A minibinder against an actinomycete helix-turn-helix protein

The binder covered a largely helical surface on its target, a helix-turn-helix domain-containing protein from Actinomycetes. Leucines, valines and alanines formed a nonpolar strip, with a cluster of acidic side chains at one end.

Target sequence: MQHRAPEVHSPRERRDVESGEPGGAVPVRLHRIPDAMRLLSLSRSVIYEQIRSGRLRSVRQGRTRLIPADAIAEYVELLVREADDGAA

Starting binder, 89 residues: SDEEEFRSIRSELRRILAKFIGSEKASERAREIKKKVSPEQNARRLKKLLQAARVARNMMGGEREVEKLRRIMRRARRLLRRLRRKAAQ

All structures and effects on binding described here were computed, and none was measured. Each candidate was made from the template, meaning the best design so far, and was compared with it.

The first candidate carried R10S in binder helix 1, where the arginine had formed a salt bridge with target D84. The mutant was predicted to bind about as well as the template and was not adopted. Serine made no lasting contact, and the bridge from binder R31 to target D85 also disappeared. These ion pairs apparently contributed little, as is common where water competes for the charges.

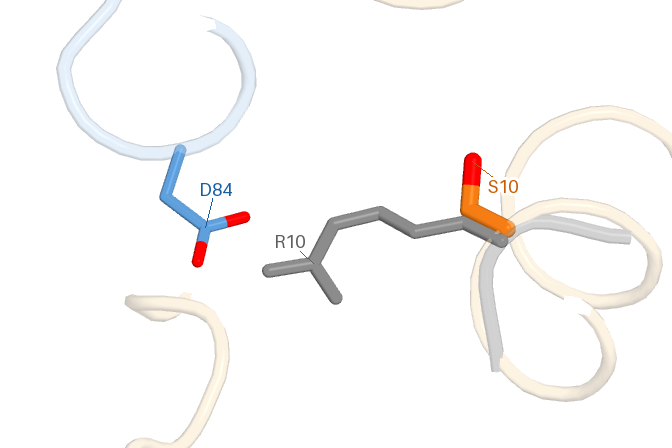
R10S beside target D84, with the old side chain in gray, the new one in orange and the target in blue. Throughout, dashed lines are the polar contacts of just the one model drawn; only those that persist from model to model count as bonds in the text.

The next candidate combined E28A, at a helix 2 position without steady target contact, with R45K in helix 3, where arginine had rested against target A83. The prediction was that binding fell sharply. Lysine still touched A83, but binder K48 lost its contact with that residue and binder R10 lost its bridge to target D84. This candidate alone could not apportion the loss between the edits, and both were dropped.

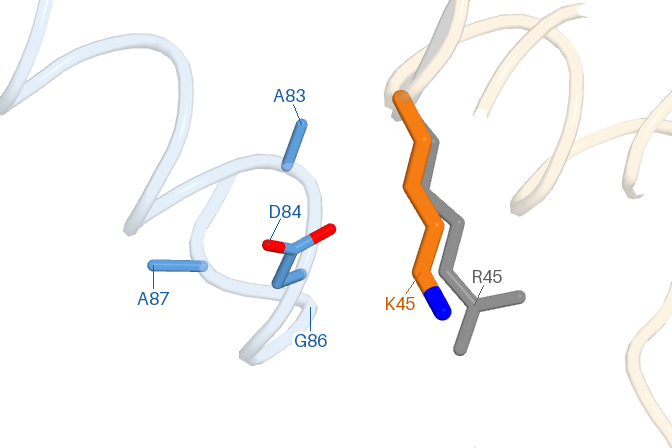
R45K with target A83, D84, G86 and A87.

R31Y and L49Q replaced a helix 2 arginine paired with target D85 and a helix 3 leucine lying against target A83. The binder bearing both was modelled to engage the target far less tightly than the template. Tyrosine lay against target D84 and D85, glutamine only grazed A83, and binder R45 lost its hold on A83. Putting a polar amide in a nonpolar contact may have been costly, as may removing a positive charge beside two acids.

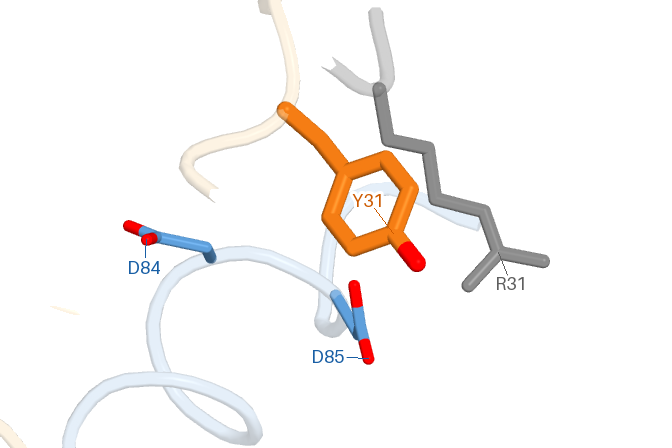
R31Y with target D84 and D85.

N58Y altered a helix 3 asparagine that had touched target L39 and hydrogen-bonded to the backbone of target R38 and L39. Once the edit was made, the computed interaction was severely undermined. Tyrosine kept the L39 contact but neither hydrogen bond. Binder M59 also parted from target L39 and A69, and binder L17 from target V80. The small amide probably fitted the target backbone in a way that a bulky ring could not.

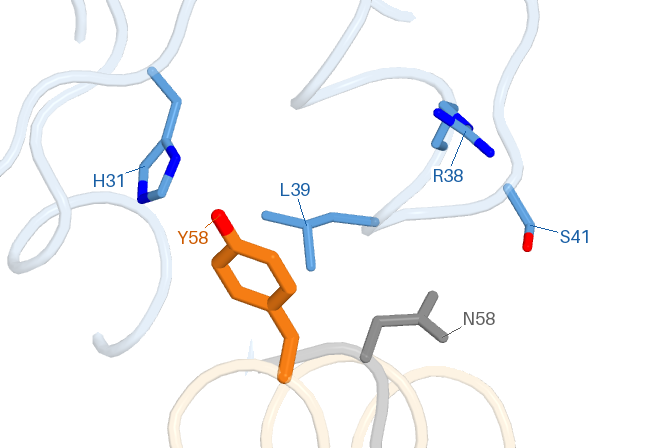
N58Y with target H31, R38, L39 and S41.

R45K was then tried alone, again replacing the arginine that lay on target A83. The predicted interaction lost strength against the template. Lysine touched target A83 and A87, while binder R10 lost its bridge to target D84. Because R10S had shed that bridge harmlessly, the contacts did not readily explain the result. The loss was milder than in the earlier pair, suggesting that E28A had added a penalty there.

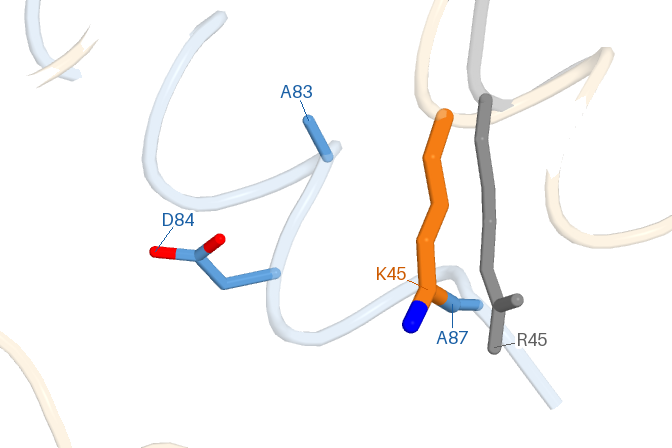
R45K with target A83, D84 and A87.

A52Y enlarged a helix 3 alanine that sat against target L79. By the calculation, the edit probably impaired binding greatly. The variant could not be placed on the target with confidence, so its contacts were unknown. A likely reason was that the helices approached too closely here to admit an aromatic ring.

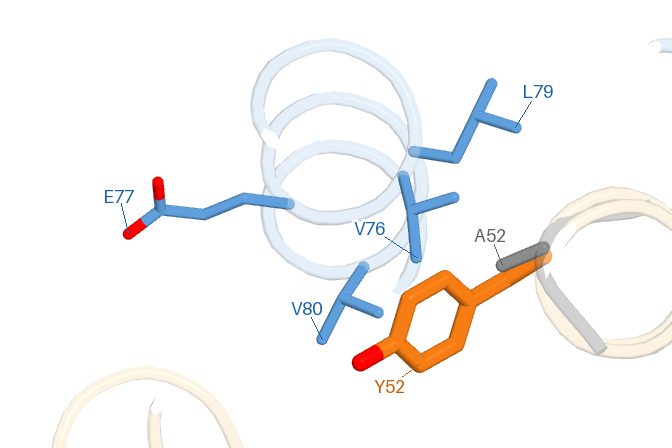
A52Y, laid onto the earlier design's pose, with target V76, E77, L79 and V80.

R57A and I72L changed binder residues in helices 3 and 4, neither in steady contact with the target. The double mutant was expected to bind more avidly than the template, and it became the new template. Neither new residue reached the target, and the contacts of binder L17 with target V80 and binder R31 with target D85 were lost. The interface thus offered no explanation. Improved helix stability or core packing was possible, but neither edit could be credited separately.

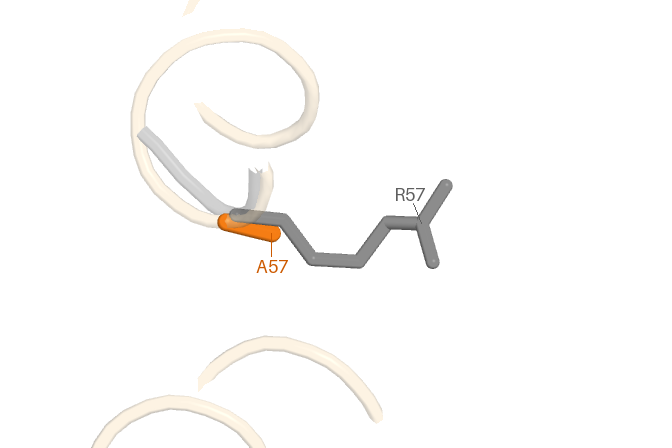
R57A, with no target residue near enough to be drawn.

A52L returned to the binder alanine facing target L79. The computed call was that binding went far down. As with tyrosine, no reliable arrangement of the complex emerged. Leucine suits helices and nonpolar surfaces, so its failure pointed to size as the difficulty shared by both replacements.

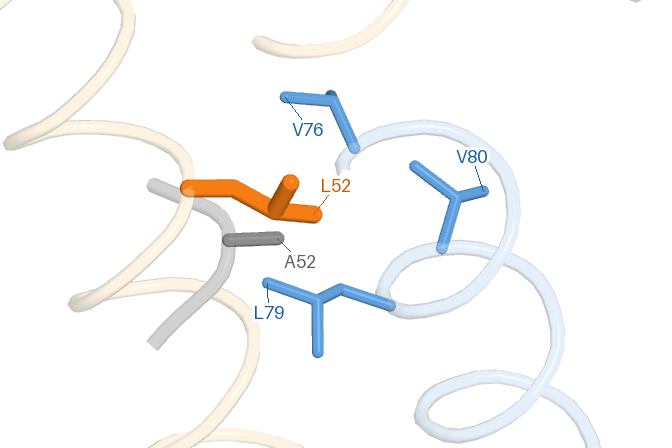
A52L with target V76, L79 and V80.

R14M replaced a helix 1 arginine that had both touched target V80 and paired with target D84. The resulting binder was predicted to engage the target more tightly than the template, and the edit was carried forward. Methionine kept the V80 contact and gave up the salt bridge, while binder R45 lost a contact with target G86. The position seemed to be valued for covering V80, which methionine could do without bringing a charge against a nonpolar surface.

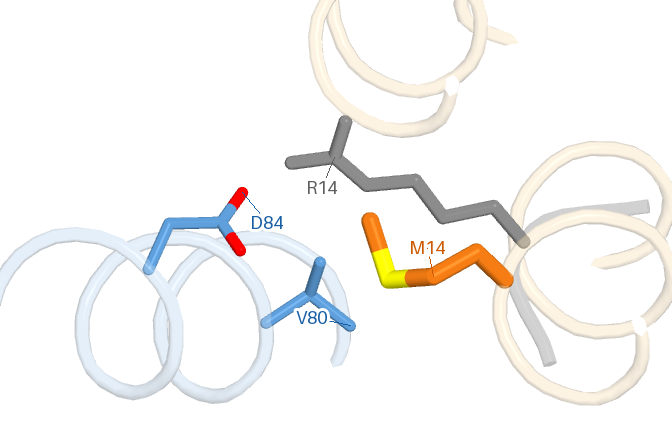
R14M with target V80 and D84.

F20R and A26S came next. The helix 1 phenylalanine had covered target A73 and V76, whereas the helix 2 alanine had no steady partner. With these edits made, the modelled interaction was weakened. Neither new residue held a target contact, and the binder shifted, its I21 gaining target A73 as its M59 lost target L39. Arginine was probably a poor match for the nonpolar patch, although the serine may have contributed.

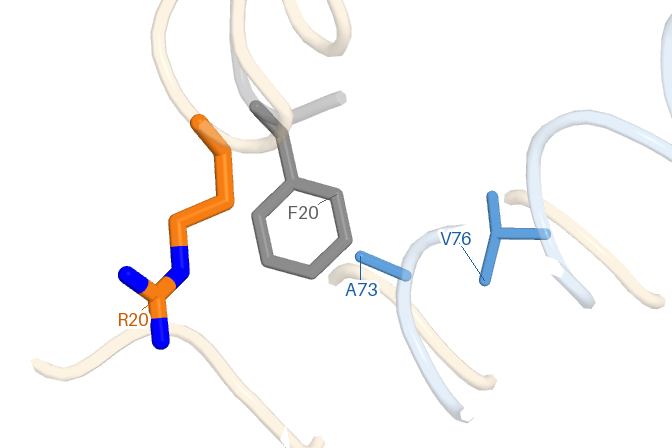
F20R with target A73 and V76.

R44K and Q51F changed two helix 3 residues that had only brushed target G86 and L79, respectively. The variant's interaction was computed to lose strength against the template. Lysine made no steady contact, but phenylalanine spread over target L40, L42 and L79, and binder M59 reached target A69. Meanwhile binder N58 lost its hydrogen bond to the backbone of target R38. The added nonpolar contact may have come at the expense of that bond, though the two edits were not separated.

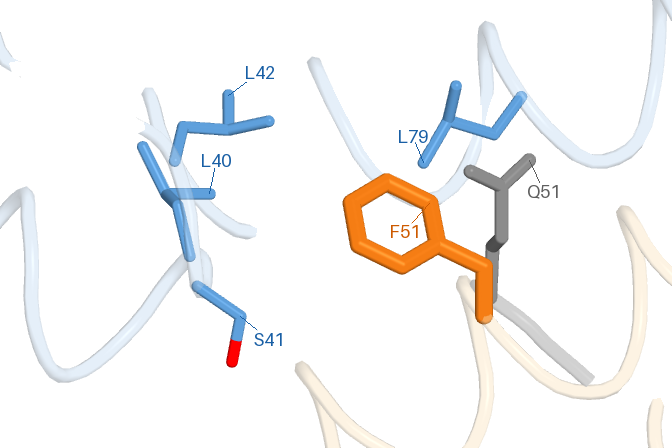
Q51F with target L40, S41, L42 and L79.

R10S was then paired with N58E, altering both the arginine bridged to target D84 and the asparagine bonded to the backbone of target R38 and L39. The pair was predicted to impair binding severely. Serine made no steady contact. Glutamate stayed against L39 and formed a salt bridge with R38, but the backbone bonds vanished, as did the contacts of binder M14 with target V80 and binder M59 with target L39. Since R10S had been neutral on an earlier template, N58E was the likelier cause: a carboxylate cannot donate hydrogen bonds to backbone carbonyls as an amide can.

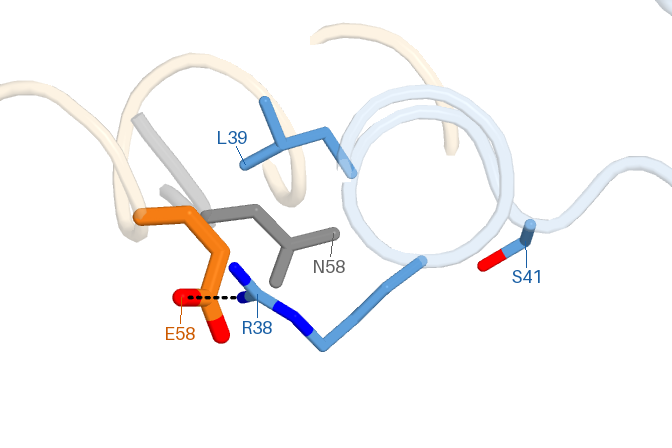
N58E with target R38, L39 and S41.

F20L and Q41K replaced the ring lying on target A73 and V76 and a helix 3 glutamine that skimmed target A87. This mutant was expected to bind far less avidly than the template. Leucine made no steady contact, and lysine merely grazed target G86. Binder M59 lost target L39, and binder E32 came near the like-charged target D84. Leucine may have lacked the reach of phenylalanine, but a cost from the lysine could not be excluded.

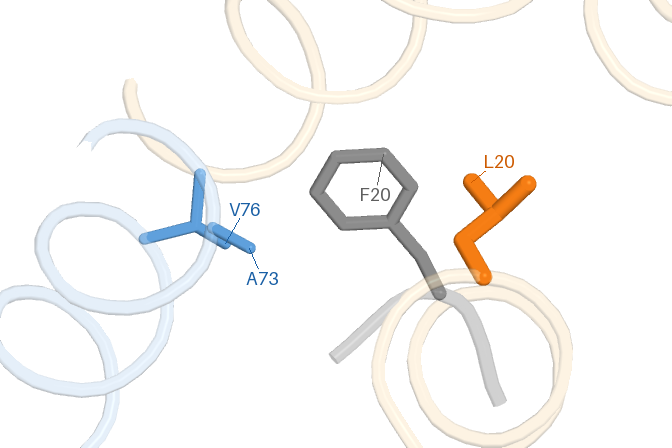
F20L with target A73 and V76.

V55Y changed a helix 3 valine nestled against target L40 and V76. The forecast was a steep drop in binding. No trustworthy placement of the binder was found. Like position 52 one turn away, this site probably lay where the fit was too close for a much larger side chain.

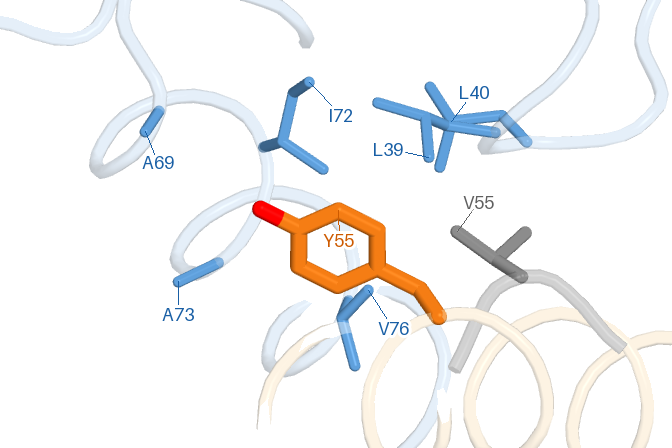
V55Y with target L39, L40, A69, I72, A73 and V76.

R10A and L17N, both in helix 1, replaced the arginine paired with target D84 and a leucine in light contact with target V76 and V80. The binder bearing them was modelled to hold the target far less tightly than the template. Alanine made no steady contact, while asparagine settled against V80. The earlier tolerance of serine at position 10 cast suspicion on L17N, which put a polar residue of low helix propensity in nonpolar surroundings and may have disturbed the binder's own packing.

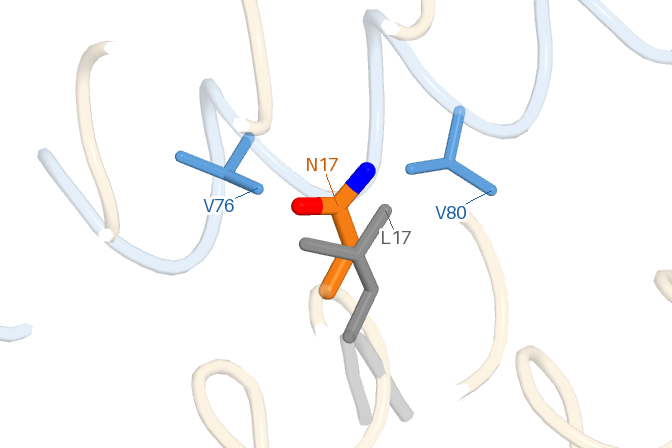
L17N with target V76 and V80.

A26I and Q41E changed the helix 2 alanine that lacked a steady target contact and the helix 3 glutamine at the edge of target A87. Once they were made, the predicted interaction was strengthened, and both were kept. Isoleucine reached target E77 and V80, whereas glutamate only brushed target G86. Nearby, binder S23 gained target E77, binder I21 exchanged E77 for target A73, and binder F20 left target A73 and V76. Binder E32 again approached target D84. The new isoleucine packing was a plausible source of the gain, although no candidate isolated it.

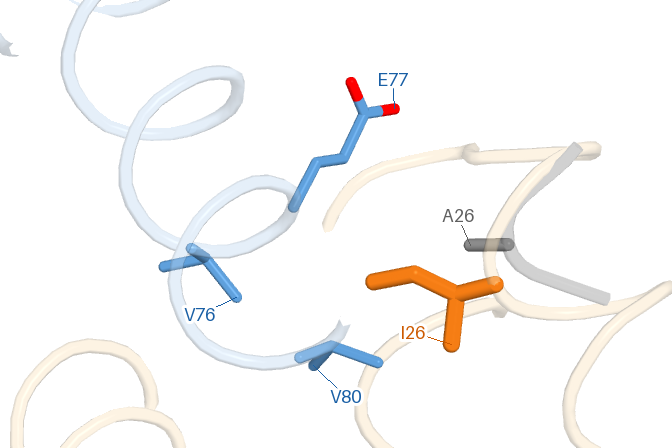
A26I, with the old binder laid onto the new pose, beside target V76, E77 and V80.

This last candidate was the best overall. It carried R14M, A26I, Q41E, R57A and I72L, had a confidently modelled interface, and was predicted to bind far better than the starting design.

Final binder: SDEEEFRSIRSELMRILAKFIGSEKISERAREIKKKVSPEENARRLKKLLQAARVAANMMGGEREVEKLRRLMRRARRLLRRLRRKAAQ

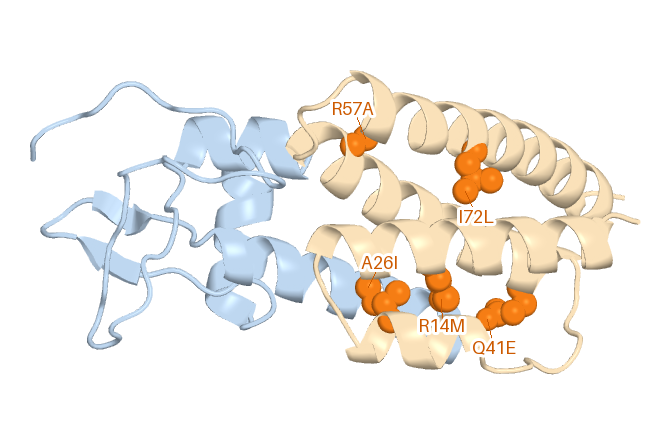
The whole final complex, with the target in pale blue, the binder in pale orange and side chains that differ from the start as orange spheres.

Taken together, the predictions favored a binder that laid helix 3 closely along the target's nonpolar strip. This called for compact side chains, with binder A52 against target L79 and binder V55 against target L40 and V76, and for an asparagine at binder position 58 to bond with the backbone of target R38 and L39. At target A83, binder R45 was preferred to lysine and, less certainly, binder L49 to glutamine. Around target V80, the favored designs had nonpolar side chains at binder positions 14, 17 and 26. They also kept binder F20, although binder I21 covered target A73 and V76 in the final complex.

The target's acidic end was met by binder R10, R29 and K48, yet individual salt bridges could be given up, as at positions 10 and 14. The predictions argued against bulk at binder positions 52 and 55, against trading the backbone hydrogen bonds of N58 for a ring or an ion pair, and, on the evidence of paired edits, against polar replacements for the nonpolar residues lining the interface.